Researcher: The target is a copper(I)-binding protein: MSLTPHPSLPRLAKPWCSTFLLLIATSGTLAAAELEVSEARLRLLPGDLPAAGYFTLINTSEKGVTLTGADSPAFGNVMMHRSVNQDGVTRMEPVAQLVLAAGEQVEFAPGGYHLMLMKRARPLAVGDDVEVTLHFAGDQRQRATFRAVAPTTQ

The starting design is a 78-residue minibinder: MSKIFKIIVEVKDFPDNSFAFEFQDDDGTLYVLRLEEVGPDEYNVEVYKEGPEAPITKVSKVVYEIKDDNTLVVKIED

Computed backbone of the complex, before any changes:
Amino acid sequence: MSLTPHPSLPRLAKPWCSTFLLLIATSGTLAAAELEVSEARLRLLPGDLPAAGYFTLINTSEKGVTLTGADSPAFGNVMMHRSVNQDGVTRMEPVAQLVLAAGEQVEFAPGGYHLMLMKRARPLAVGDDVEVTLHFAGDQRQRATFRAVAPTTQ
Amino acid sequence: MSKIFKIIVEVKDFPDNSFAFEFQDDDGTLYVLRLEEVGPDEYNVEVYKEGPEAPITKVSKVVYEIKDDNTLVVKIED
Repeated sequence: MSLTPHPSLPRLAKPWCSTFLLLIATSGTLAAAELEVSEARLRLLPGDLPAAGYFTLINTSEKGVTLTGADSPAFGNVMMHRSVNQDGVTRMEPVAQLVLAAGEQVEFAPGGYHLMLMKRARPLAVGDDVEVTLHFAGDQRQRATFRAVAPTTQ
Repeated sequence: MSKIFKIIVEVKDFPDNSFAFEFQDDDGTLYVLRLEEVGPDEYNVEVYKEGPEAPITKVSKVVYEIKDDNTLVVKIED
């Protein structure tokens, strides 16, 4: 009578702890791409007029990123726009997304790409710091502080 | 003096009944055009012009037309 099949017990007690810890460790490797925001300023207009947001974004990572939008607690609506003037015609387009390859940069500046910040939620003055969060594909976010500045002619 | 701007914009692609555009003329002067929908294919149109020394000022005379192909033609007088 071969009746001793008791391979049993010890190897079943520990796998769940190890597996859980491993999953936590690997989720840390999904760290956001390195993005540099510089020259961030918000051109402030009187009253409840929209503000224009300008900045330089540099993708210093080794992966492409896609900028998909922005928000700010100081405004009810933020859109990305692009204006192009050619042969006396201005083309104004909403920008749904903007792809930056590894090492690529984009400038948001007057007469080109810009944020249009609408429905001001609180009083703002020149010299104020305004929090703006940039959104990227894959639920990646980048906070930046925009300094409110007076209008300038370029 | 008067200026005429021809702006190609898909107004229906903007999510709100009131929105704005920033653009430059050939001299680099910045403008803000604000539109508020007041009826089917009808807008309240405001134009603001950045002065050479700031601040921005509202243009008092604005006439606009929306043509086929979603072309906005705006005439202002300074």

Where do they meet?

Modeller: Structures and outcomes here are all computed, inferred from how a structure predictor rates the interface, rather than measured. The binder's first strand pairs with the target strand carrying Thr90 and Met92. Its second strand crosses a face bearing target Arg43, Tyr54 and His114, and later strands cover the target's Leu45 to Pro50 loop.

Researcher: What does the first step, Glu22Arg + Asp26Ser, do?

Modeller: It is predicted to weaken binding. Binder Glu22, in the second strand, forms a salt bridge with target Arg43 and hydrogen-bonds to Tyr54, while the binder's loop residue Asp26 has no stable contact. The variant cannot be placed reliably. Repulsion between arginines is plausible, though the edits are not separated.

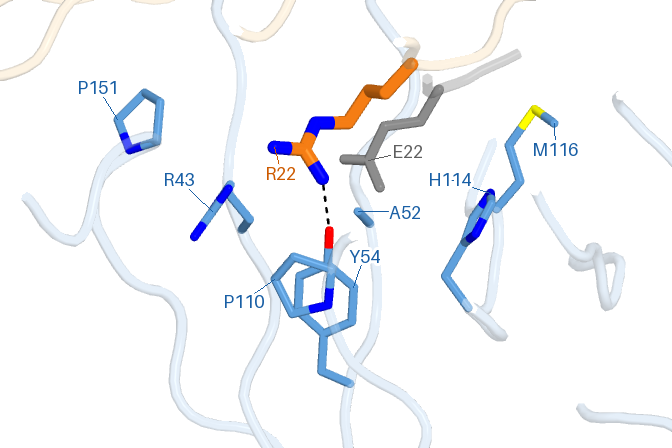
Glu22Arg, with the old side chain gray, the new one orange, and target residues including Arg43, Tyr54 and His114 blue. In every panel, a dashed line is a polar contact in that particular model; the text counts only contacts that most of the models share.

Researcher: And Gln24Met, on the same strand?

Modeller: Predicted affinity increases, making this the running best. Glutamine lies against target Gly111; methionine rests on Pro110 and makes a backbone hydrogen bond with Asn85. Its flexible, nonpolar chain probably suits the proline ring.

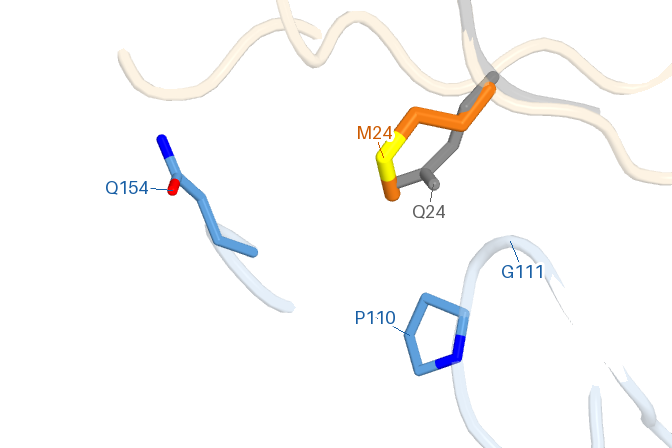
Gln24Met beside target Pro110 and Gly111.

Researcher: What about Pro52Ala?

Modeller: The modelled interaction gets much weaker. This loop proline only grazes target Gln154, yet the alanine variant has no dependable placement. The contacts do not explain it.

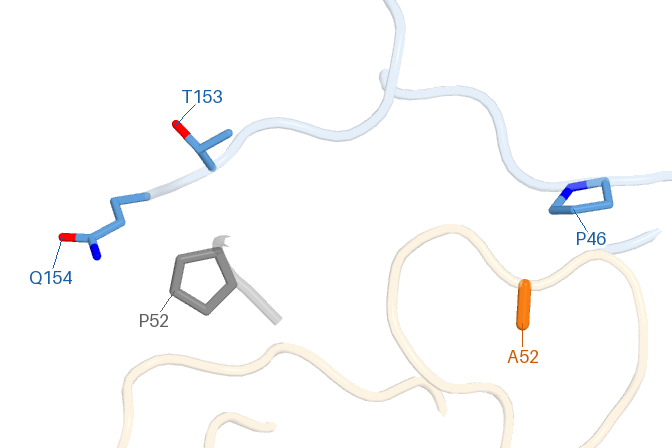
Pro52Ala laid onto the earlier pose, near target Pro46, Thr153 and Gln154.

Researcher: How does Phe19Met + Phe21Leu + Arg34Lys fare?

Modeller: The calculation disfavors it. In the second strand, position 19 loses a faint contact with target Met118, while Leu21 still meets Met92. In the third, Lys34 keeps arginine's charge but loses its salt bridge to target Asp48. Packing elsewhere thins too, and no single edit can be blamed.

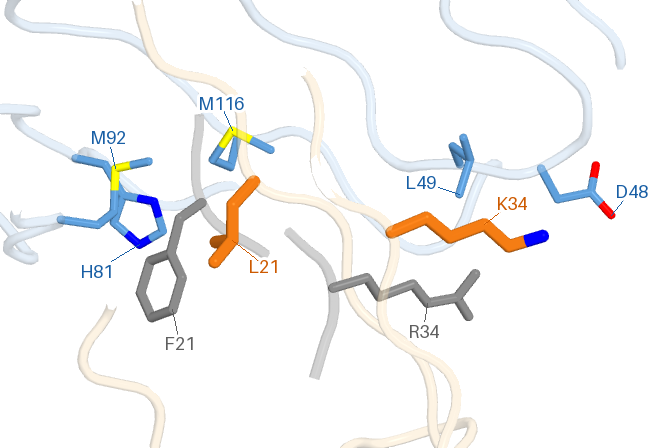
Phe21Leu + Arg34Lys with target Asp48, Leu49, His81 and Met92.

Researcher: And Pro52Met?

Modeller: It is expected to hurt. Methionine finds no lasting partner, and binder Arg34 and Glu50 lose their salt bridges to target Asp48 and Arg43. With both replacements disfavored, proline's rigidity may be holding the loop in a useful shape.

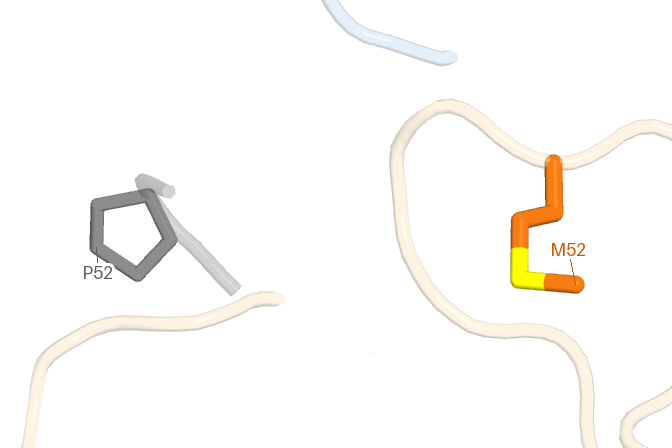
Pro52Met, with the old binder laid onto the new pose.

Researcher: What happens with Lys6Glu + Glu50Ile?

Modeller: The pair is predicted to strengthen binding and is carried forward. Binder position 6 keeps its backbone pairing with target Thr90. In the fourth strand, Ile50 gives up a salt bridge to target Arg43 but stays against Pro151, which may prefer a nonpolar neighbor. Binder Phe21 also gains contact with target His81. Either edit could be responsible.

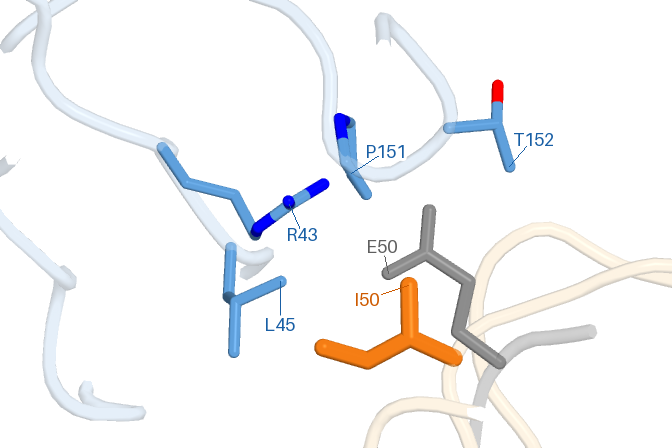
Glu50Ile among target Arg43, Leu45 and Pro151.

Researcher: What about Phe14Val + Ala20Leu + Arg34Ile?

Modeller: Predicted affinity decreases. The smaller loop residue Val14 keeps target Met79 but loses Pro94, Leu20 trades target Met118 for Met116, and Ile34 cannot pair with target Asp48. Binder Glu22 also loses its bridge to target Arg43, so lost charge pairing may contribute.

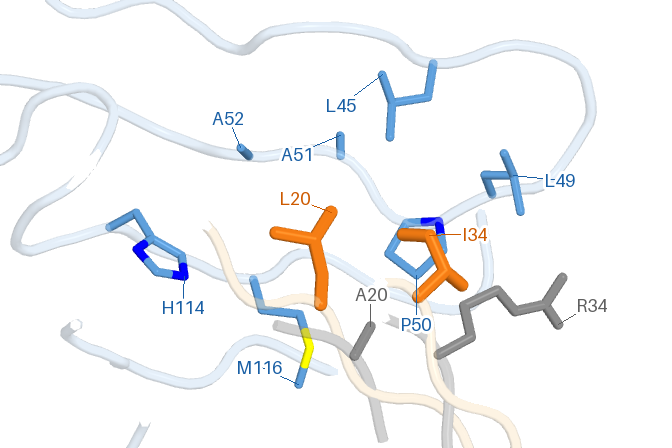
Ala20Leu + Arg34Ile near target Leu49, Pro50 and Met116.

Researcher: And Phe21Tyr + Arg34His?

Modeller: The modelled interaction gets weaker. Tyrosine meets target His81 and Met92 as phenylalanine does. Histidine keeps target Leu49 but loses Pro50 and the Asp48 salt bridge. Being shorter and mostly uncharged, it is the likelier cause, though not isolated.

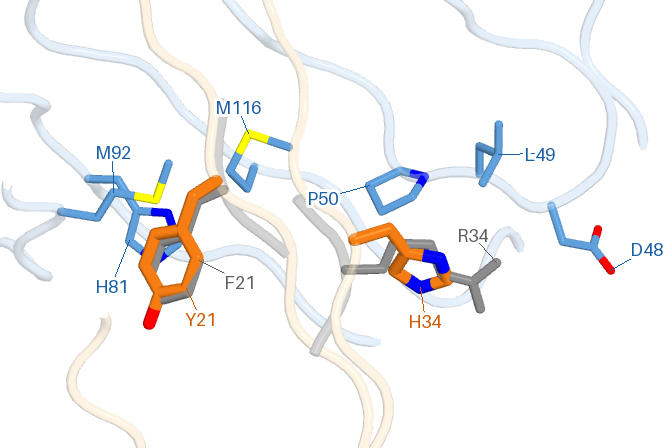
Phe21Tyr + Arg34His with target Asp48, Leu49, His81 and Met92.

Researcher: What does Phe23Trp do?

Modeller: It is predicted to weaken binding. Either ring at this second-strand position touches target Met92, but with tryptophan, binder Leu30 and Val32 lose target Pro110 and Pro50, and Glu22 loses a backbone hydrogen bond with target His114. The larger ring may nudge the sheet out of place.

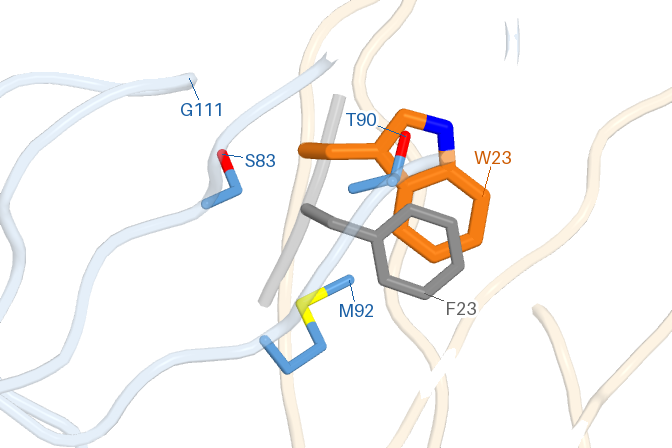
Phe23Trp beside target Ser83, Thr90 and Met92.

Researcher: How about Met1Ser + Pro15Val + Ile56Val?

Modeller: This step is favored by the calculation and becomes the running best. Binder position 1 stays off the interface. Loop position 15 moves from target Met79 to Asn77 and Lys119, and Val56, in the fifth strand, keeps target Pro46 while releasing Leu45. Replacing proline may let the loop settle differently, but the credit cannot be divided.

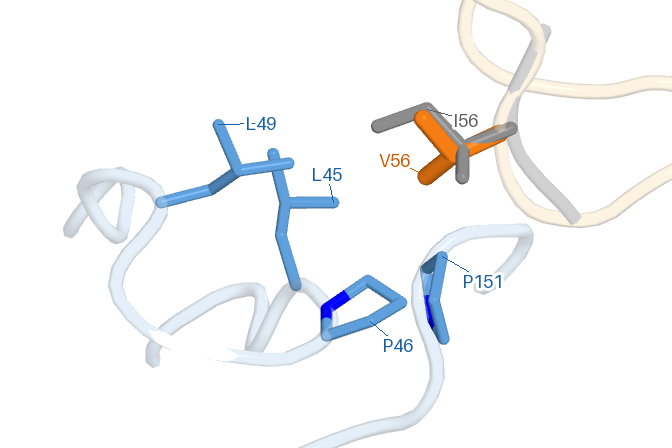
Ile56Val near target Leu45 and Pro46.

Researcher: And Asp13Tyr + Glu22Arg?

Modeller: Predicted affinity falls sharply. The binder adopts a different pose, loop position 13 leaves target Met79, and Arg22 retains none of glutamate's contacts with target Arg43, Tyr54 and His114. This again suggests that the patch wants an acid, although another edit accompanies the reversal.

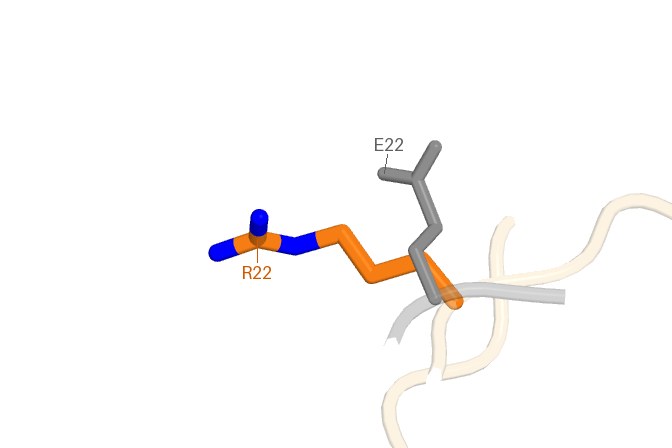
Glu22Arg, with the old binder laid onto the new pose.

Researcher: What about Ala20Val + Phe23Asn + Asp26Ser?

Modeller: It is expected to hurt badly. The pose shifts, and Val20 loses target Met118 and a backbone hydrogen bond with His81. Polar Asn23 only brushes target Asn85 and Thr90, and Ser26 loses aspartate's faint contacts. Crowding at 20 and lost nonpolar surface at 23 are both plausible causes.

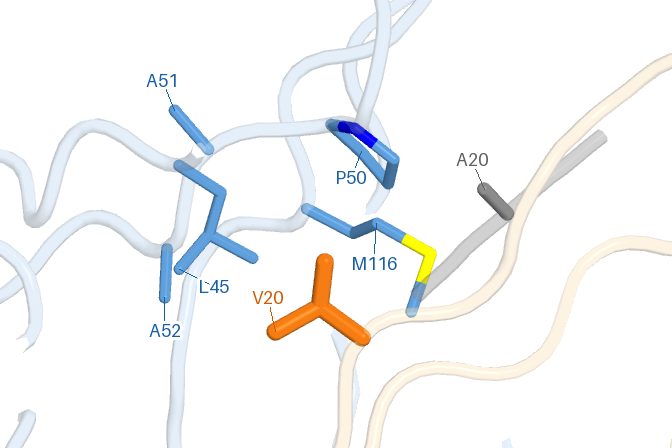
Ala20Val near target Pro50 and Met116, with the old binder laid onto the new pose.

Researcher: How does Val9Lys + Phe23Leu fare?

Modeller: The modelled interaction gets stronger, and both edits are kept. Phe23 rests on target Thr90 at this stage, whereas leucine reaches Ser83 and Met92 as well, and binder Met24 gains a backbone hydrogen bond with Ser83. Loop position 9 loses its light touch on target Met92. A better fit for leucine seems likely, though lysine may contribute.

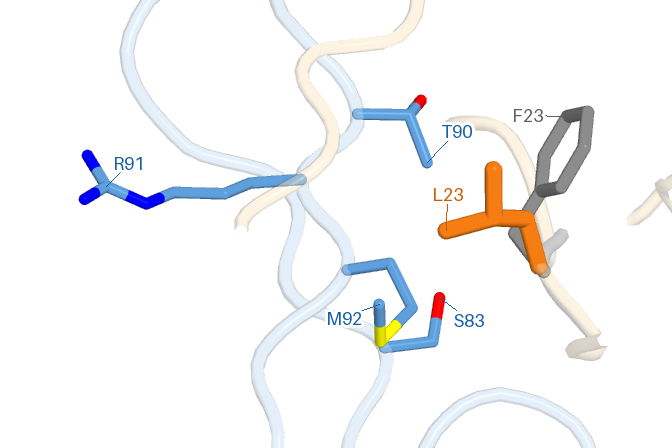
Phe23Leu among target Ser83, Thr90 and Met92.

Researcher: And Glu6Arg + Ile8Val?

Modeller: The calculation strongly disfavors it. In the running best, first-strand Glu6 forms a salt bridge with target Arg91, and Ile8 lies against target Arg91, Glu93 and Pro94. No trustworthy pose emerges for the variant. Arginine would bring like charges together, and valine offers less packing surface.

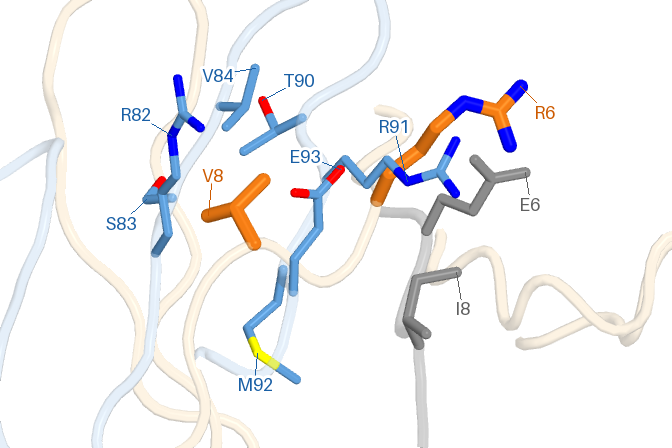
Glu6Arg + Ile8Val laid onto the earlier pose, beside target Thr90, Arg91, Met92 and Glu93.

Researcher: What about Ile8Ala alone?

Modeller: It is predicted to weaken binding greatly. Alanine keeps the backbone pairing with target Met92 but loses the packing against Arg91, Glu93 and Pro94. Strand pairing apparently needs a substantial side chain here to support it.

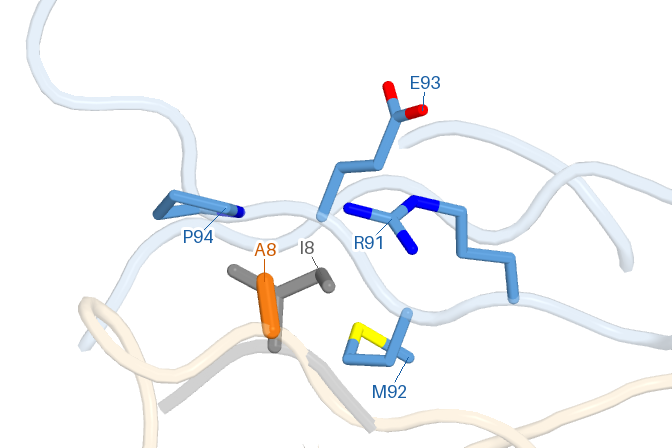
Ile8Ala with target Arg91, Glu93 and Pro94.

Researcher: And Glu42Lys?

Modeller: Predicted affinity is essentially unchanged, so the running best keeps Glu42. Neither residue at this fourth-strand position engages the target, which probably explains the tolerance.

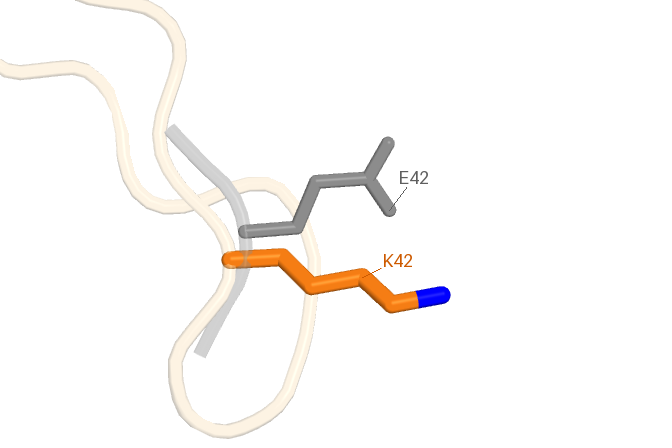
Glu42Lys on the binder.

Researcher: What does Met24Gln + Tyr48Glu do?

Modeller: The modelled interaction gets far weaker. Binder Met24 covers target Pro110 and Gly111, and fourth-strand Tyr48 covers target Leu49; the variant's placement is uncertain. This undoes a favored edit and puts a charge where a ring meets leucine, and both may matter.

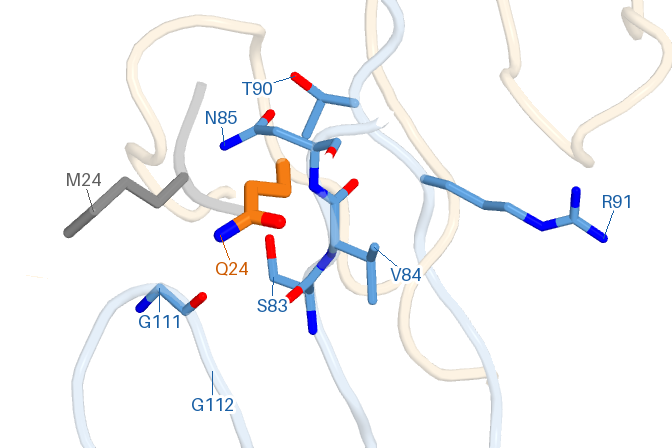
Met24Gln laid onto the earlier pose, near target Ser83, Asn85 and Gly111.

Researcher: Which design is best overall?

Modeller: The one carrying Met1Ser + Lys6Glu + Val9Lys + Pro15Val + Phe23Leu + Gln24Met + Glu50Ile + Ile56Val. It is predicted to bind far more strongly than the start, with a confidently modelled interface: SSKIFEIIKEVKDFVDNSFAFELMDDDGTLYVLRLEEVGPDEYNVEVYKIGPEAPVTKVSKVVYEIKDDNTLVVKIED

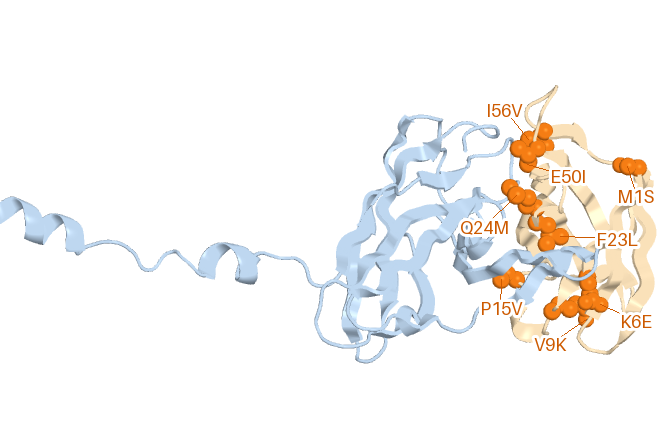
The final complex, with the target pale blue, the binder pale orange and side chains that differ from the start as orange spheres.

Researcher: So what does this target want from a binder?

Modeller: The predictions favor a strand paired with target Thr90 and Met92, with a bulky nonpolar residue like isoleucine at binder position 8. They favor methionine at 24 against target Pro110, and keeping the binder's Pro52, probably for loop shape.

With less certainty, because the edits come in groups, they favor complementary charges: binder Glu22 with target Arg43, binder Arg34 with target Asp48, and binder Glu6 with target Arg91. The same caution applies to the binder's packing residues: a small alanine at 20, aromatic rings at 19, 21 and 48, leucine at 23 and isoleucine at 50. They disfavor reversing those paired charges, replacing Arg34, trimming Ile8, and placing tryptophan or, possibly, a small polar residue at 23.